# Designing a minibinder against a Vibrio LprI-domain protein

The target was a lysozyme inhibitor LprI N-terminal domain-containing protein from Vibrio.

Target sequence: MRLLALTLLVWTLSTPLTFAQPSFDCTLASQVAEKVICGSKELSQLDQKITQRYLDTLESAQDDITSLRQTQRQWLMERNKCEYGFDCILQQSLQRLRELNSSYSEPFSWGGVLRQSPSLDAARVGSTYERQPITVLAQQSEYWNGYPWFKVVANGLQAYQWGGIICDPSMPDKTYCEE

Starting binder: MEDEEFKAAVARARTPEEAFAVLDGYPPTRTIYPFGVQKIARRLRGNPAAYQEFLRLVEESGHETLKKLLELV

Predicted starting complex, target first:
Amino acid sequence: MRLLALTLLVWTLSTPLTFAQPSFDCTLASQVAEKVICGSKELSQLDQKITQRYLDTLESAQDDITSLRQTQRQWLMERNKCEYGFDCILQQSLQRLRELNSSYSEPFSWGGVLRQSPSLDAARVGSTYERQPITVLAQQSEYWNGYPWFKVVANGLQAYQWGGIICDPSMPDKTYCEE
Amino acid sequence: MEDEEFKAAVARARTPEEAFAVLDGYPPTRTIYPFGVQKIARRLRGNPAAYQEFLRLVEESGHETLKKLLELV
Repeated sequence: MRLLALTLLVWTLSTPLTFAQPSFDCTLASQVAEKVICGSKELSQLDQKITQRYLDTLESAQDDITSLRQTQRQWLMERNKCEYGFDCILQQSLQRLRELNSSYSEPFSWGGVLRQSPSLDAARVGSTYERQPITVLAQQSEYWNGYPWFKVVANGLQAYQWGGIICDPSMPDKTYCEE
Repeated sequence: MEDEEFKAAVARARTPEEAFAVLDGYPPTRTIYPFGVQKIARRLRGNPAAYQEFLRLVEESGHETLKKLLELV
């Protein structure tokens, strides 16, 4: 029945446990901030999300495409002023995601344990309640039972949660969004 | 089709025995399974005695995936 299509979707949607590259060629990275991004799985995945959301916004734009391009260039300049500042780049990236496409659905947790590292064996550092809004920072390479782990911001801290109890609408094949 | 029946069974389960039977009787490889585990765990945790009995049934079963899911939810 639809299992052949699901098998093909898993085949076509399978992101190996390799981390995502940023949206730019790291061998050509010239800015200090770009080099910091290239050395960070989390920042690289955020950069890809920002670029994809920017392109989606461009595609849906009716007017003011020039203004949208200008704000993207301005954001890149501000991000690059962070230089070696990892937290500066992270905050600029999170802010830009929120600025792009105000109708974008925010990720949430179905509720469960937050851990210090992406493992069942890692120390518990907190929990989320059902449908608690979270920020998804980066998919991790660690998989369990068909879902990857994610680095998230929840309860004012960075922690890890297993993807089978997260809904991130931008990654419906790596999280669970059906009720 | 079976997922809809699983969802309904999860919604109906009230006792530790009913909850365990629903979760033990459904393949843990289905994408909906962790959602079902989360719903049952949240419900039973509201009654510590019921939750402890549920955990006892899970431990006795040797159902390793369910044991691990209960550490995640």

Every structure and every effect on binding described here was predicted by computation, not measured.

## Round 1: F35M, L69Y, L72E

Together, the binder swaps F35M, L69Y and L72E were predicted to be severely damaging. In the starting design, F35 on helix 3 lay against target W110, Y176 and E179, and L69 on helix 5 met target W144 and W162. Nearby, binder L72 nestled among target L120, W144, W149 and W162, with a backbone hydrogen bond to V113.

The variant could not be placed reliably. Burying glutamate among tryptophans was a plausible cause, although no swap was isolated. The starting design remained the incumbent, the design that the next variant had to beat.

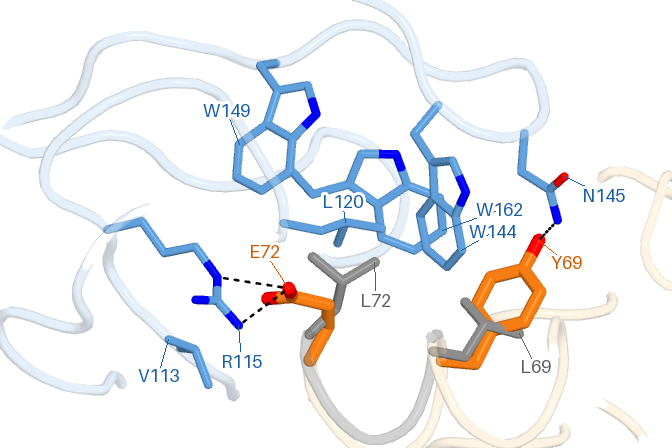
L72E and L69Y near target V113, L120, W144, W149 and W162, with old side chains gray, new ones orange and target residues blue. In every panel, a dashed line is a polar contact in that particular model; a bond that most other predictions lack is treated as absent in the text.

## Round 2: K7E, P28L, E71D

With K7E, P28L and E71D, the design was far less likely to bind, by the model. Binder K7 on helix 1 had hydrogen-bonded to the backbone of target E179, and loop residue P28 had grazed target N145. On helix 5, the backbone of E71 had bonded to target R115. No dependable complex emerged. Repulsion between the new E7 and target E179 may have contributed.

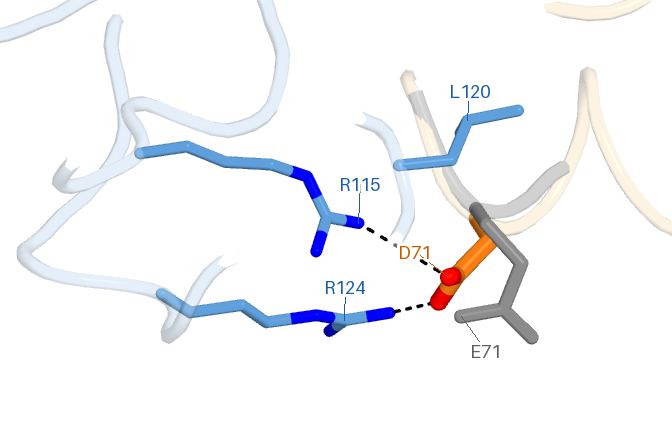
E71D beside target R115, L120 and R124.

## Round 3: R42M

R42M, on helix 3, was predicted to be tolerated but brought no gain and was not kept. Arginine had formed a salt bridge with target E130, whereas methionine simply rested against it. That bridge appeared dispensable, perhaps because binder K39 also paired with E130.

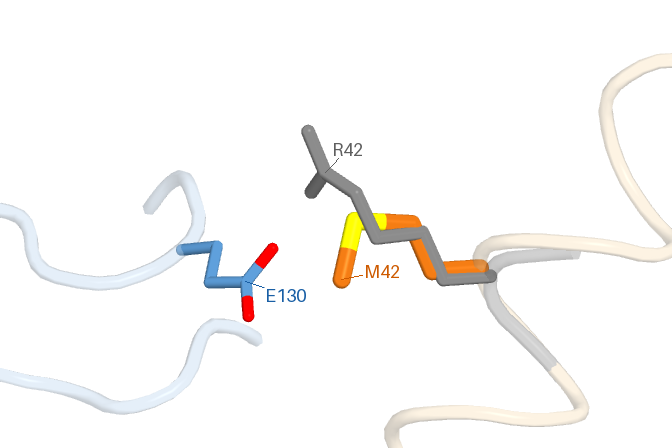
R42M beside target E130.

## Round 4: L69M

The helix 5 swap L69M was predicted to be advantageous, and the variant became the incumbent. Methionine kept leucine's contacts with target W144 and W162, while binder P34 on helix 3 gained a contact with target G164. The flexible, unbranched side chain may have fitted the tryptophan rings better and let the binder settle closer.

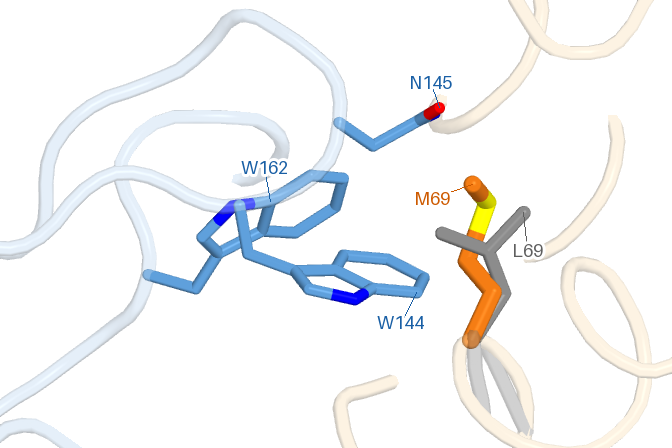
L69M with target W144, N145 and W162.

## Round 5: K68Q

By the model, K68Q left the design about as likely to bind, so lysine stayed. Both side chains reached from helix 5 to lie along target L120 and W144, suggesting that this contact did not need a positive charge.

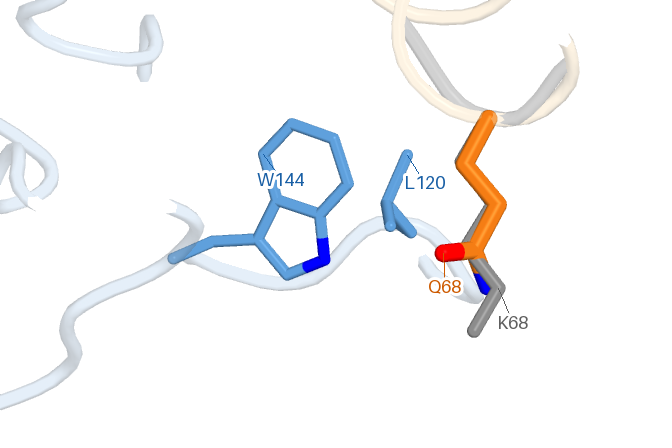
K68Q with target L120 and W144.

## Round 6: L72I

L72I was predicted to be damaging and was dropped. Isoleucine preserved the backbone bond to target V113 and the contacts with L120, W144 and W162, but exchanged W149 for I165. Binder P34 also lost touch with target G164. Because leucine and isoleucine differ only in branching, this pocket seemed to select for shape as well as hydrophobicity.

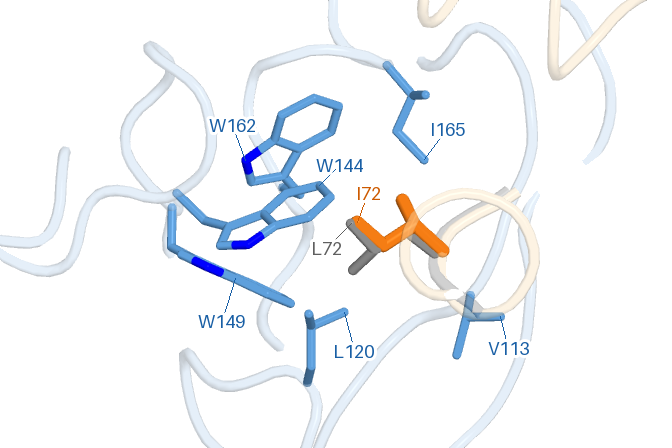
L72I among target V113, L120, W144, W149, W162 and I165.

## Round 7: T31Y, F35N, M69I

Combining T31Y, F35N and M69I made binding far less likely, by the model, and the incumbent stood. Binder loop residue T31 had touched target Y176 and hydrogen-bonded through its backbone to Y147, but tyrosine only brushed target N145. Binder N35 still met target W110 and Y176 and added a bond to the backbone of E178, while binder I69 kept target W144 but lost W162.

Elsewhere, binder Y33 reached target Y176, but binder K7 and P28 lost their bonds to target E179 and N145, respectively. Such scattered changes suggested a shifted binder, with no single swap identifiable as the cause.

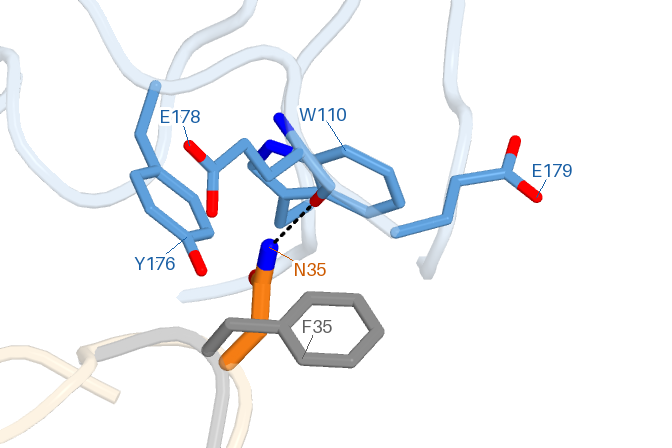
F35N with target W110, Y176, E178 and E179.

## Round 8: T31Y, M69W, V73W

The set T31Y, M69W and V73W was predicted to be highly damaging and was discarded. The binder's terminal V73 had only skimmed target G111, G112, V113 and I165, and binder M69 had sat against target W144 and W162. The variant had no reliable placement. The added tryptophans may have crowded this region, although T31Y, shared with round 7, could also have been responsible.

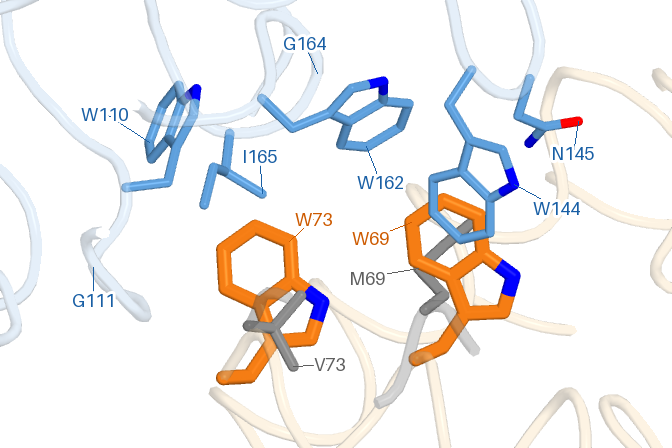
M69W and V73W near target W110, G111, W144, W162 and I165.

## Round 9: K7M, Q38N, L72S

After K7M, Q38N and L72S, the design was much less likely to bind, by the model, and none was retained. Binder Q38 on helix 3 had leaned on target W110 and hydrogen-bonded to its backbone. The new contacts were too uncertain to read. Asparagine might have fallen short of W110, methionine could not donate lysine's bond to target E179, and serine would have left the leucine pocket largely empty.

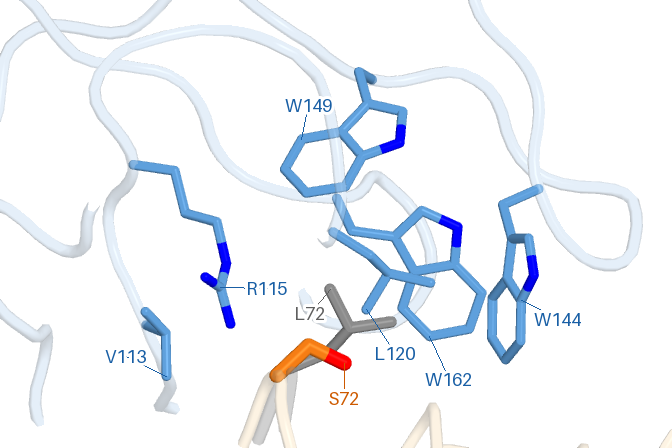
L72S, with the variant overlaid on the earlier design's pose, among target V113, L120, W144, W149 and W162.

## Round 10: I32D, P34Y, L72A

I32D, P34Y and L72A were jointly predicted to be very damaging, leaving the incumbent in place. On helix 3, I32 had contacted target Y176, and P34 had fitted against target W162 and G164. No trustworthy arrangement was found. Each swap carried a possible cost: a charge against an aromatic ring, a bulky group in a close fit, or an underfilled pocket.

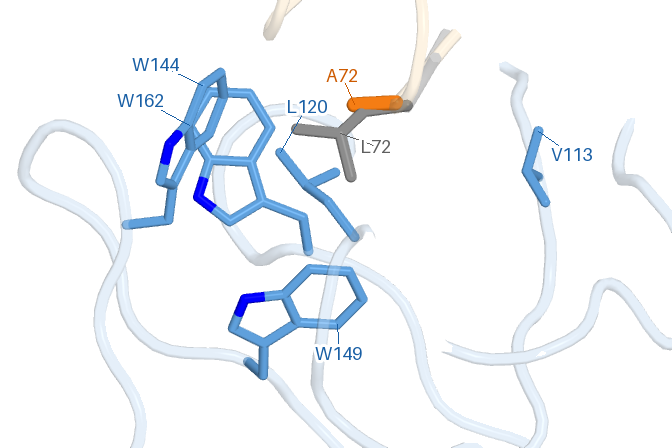
L72A among target V113, L120, W144, W149 and W162.

## Round 11: K68I

K68I made the design less likely to bind, by the model, and was set aside. Isoleucine touched target L120 and W144 just as lysine had, so the contacts did not explain the loss. Since glutamine was tolerated, one possibility was that a beta-branched residue suited this helical position less well than a long, flexible one.

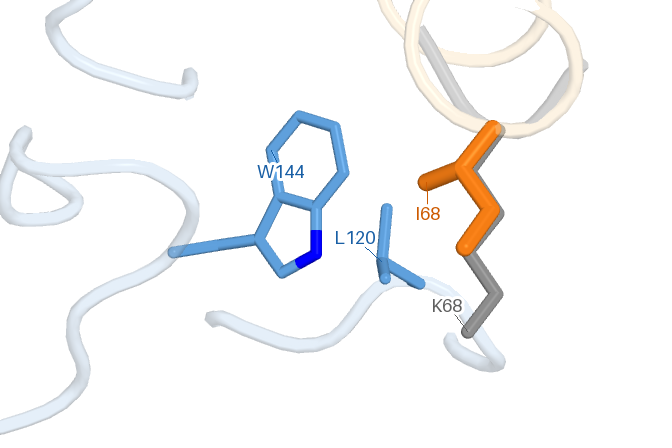
K68I with target L120 and W144.

## Round 12: E71I

The swap E71I was predicted to be tolerated, with essentially no change, and glutamate was retained. The hydrogen bond to target R115 survived, as expected for one made by the binder's backbone. Isoleucine added a contact with target L120 without evident benefit.

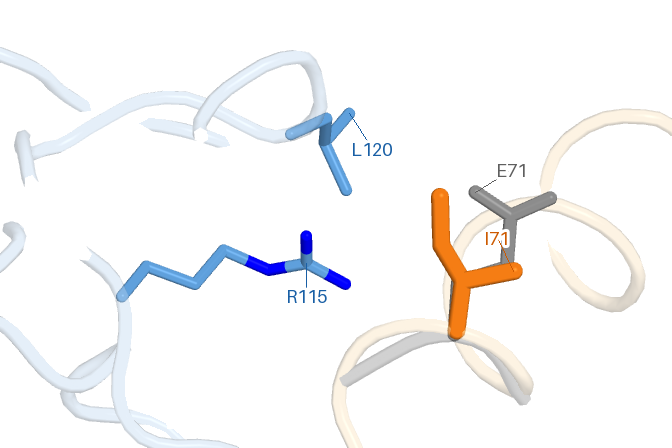
E71I beside target R115 and L120.

## Round 13: I32V, K39L, L72Y

By the model, a variant carrying I32V, K39L and L72Y was far less likely to bind, and it went no further. Its position on the target was unresolved. Leucine could not sustain the salt bridge from K39 on helix 3 to target E130, and valine shortened the side chain facing target Y176. Tyrosine may also have been too large for the pocket around binder position 72.

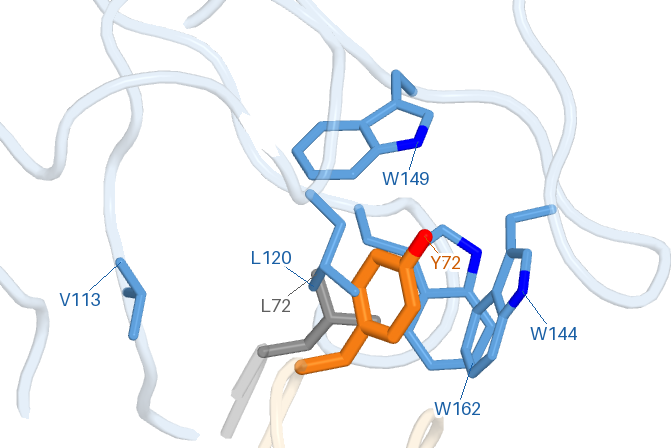
L72Y among target V113, L120, W144, W149 and W162.

## Round 14: K7H, T31E, R42W

Together, K7H, T31E and R42W were predicted to be advantageous, and all passed into the new incumbent. Binder H7 still touched target E179, though without lysine's hydrogen bond. Binder E31 preserved the backbone bond to target Y147 and the contact with Y176.

At position 42, tryptophan gave up the salt bridge with target E130 and spread across G111, Y129 and E130. This broader contact was a plausible source of the gain, but the swaps were not tested separately.

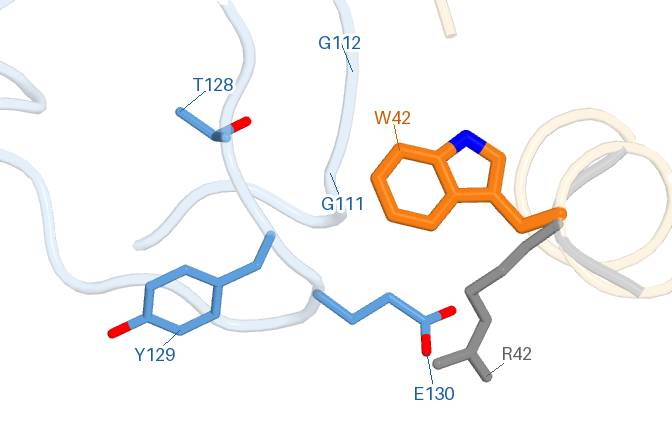
R42W with target G111, G112, T128, Y129 and E130.

## Round 15: F35S

F35S was predicted to be damaging, so phenylalanine stayed. Its ring had spanned target W110, Y176 and E179, whereas serine scarcely reached Y176. Binder H7 also lost target E179, and binder K39 lost its salt bridge to target E130. The ring therefore seemed both to cover an aromatic patch and to steady the surrounding contacts.

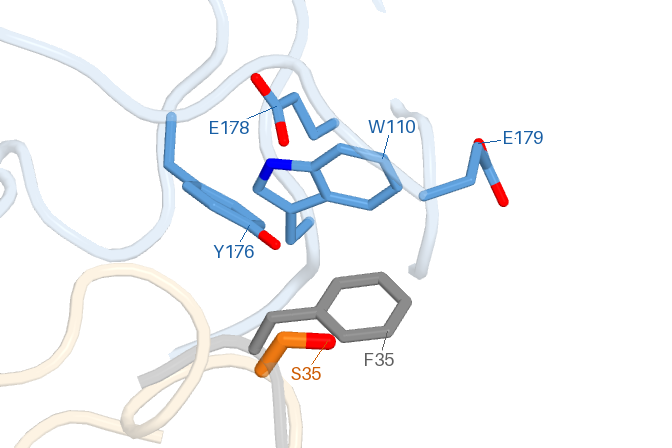
F35S with target W110, Y176, E178 and E179.

## Round 16: E31F, F35L, Q38R

With E31F, F35L and Q38R, binding became much less likely, by the model, and the incumbent held. Binder F31 kept glutamate's interactions and also lay against target Y147, while binder L35 retained target W110 and Y176 but lost E179.

Binder R38 still bonded to the backbone of target W110 but no longer rested on that residue, and it replaced glutamine's hydrogen bond to target E130 with a salt bridge. Binder K39 lost its own bridge there. Arginine may have displaced the lysine, though its effect could not be separated from the other swaps.

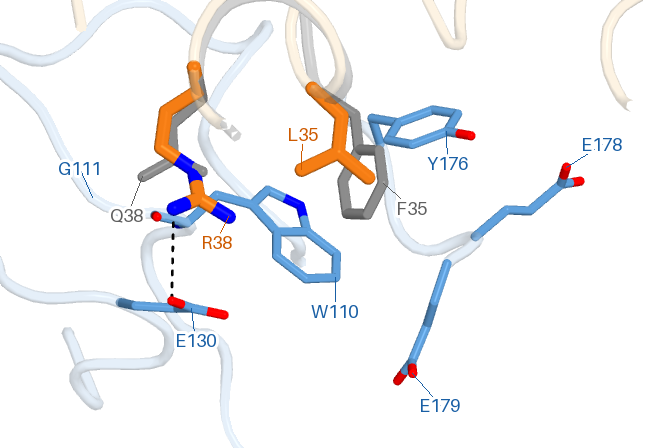
F35L and Q38R near target W110, E130, Y176 and E179.

## The final design

The best design was the round 14 incumbent, carrying K7H, T31E, R42W and L69M. By the model, it was far more likely to bind than the starting design, and its interface was predicted with confidence.

Final sequence: MEDEEFHAAVARARTPEEAFAVLDGYPPTREIYPFGVQKIAWRLRGNPAAYQEFLRLVEESGHETLKKMLELV

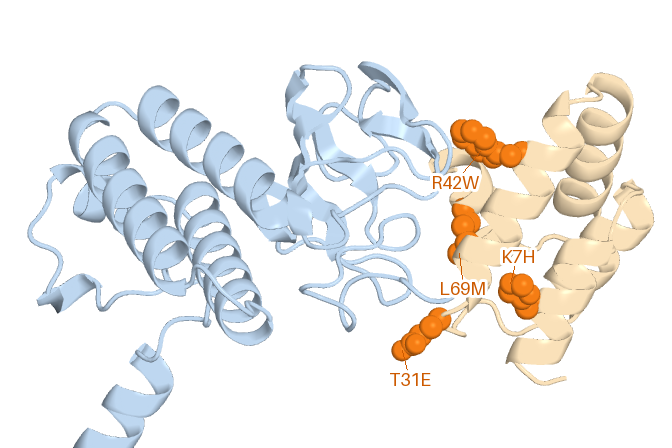
The whole final complex, with the target pale blue, the binder pale orange and side chains that differ from the start as orange spheres.

## What the target wanted from a binder

The predictions favored well-fitted hydrophobic side chains on the target's aromatic surfaces. On binder helix 5, that meant leucine at 72, in the pocket of target L120, W144, W149 and W162, and methionine at 69 against target W144 and W162. On helix 3, it meant phenylalanine at 35 against target W110 and Y176.

Around these, the favored design kept binder I32, P34, Q38 and K39, the last two engaging target E130, although none was varied alone. Binder H7, E31 and W42 were favored as a set. Binder positions 31 and 71 hydrogen-bonded through their backbones and accepted more than one side chain, and charge appeared optional at 42, 68 and 71.

The predictions argued against isoleucine at binder position 68 or 72 and serine at 35. Every combination that replaced L72 or put an aromatic residue at 31 also fared much worse, although the accompanying swaps may have shared the blame.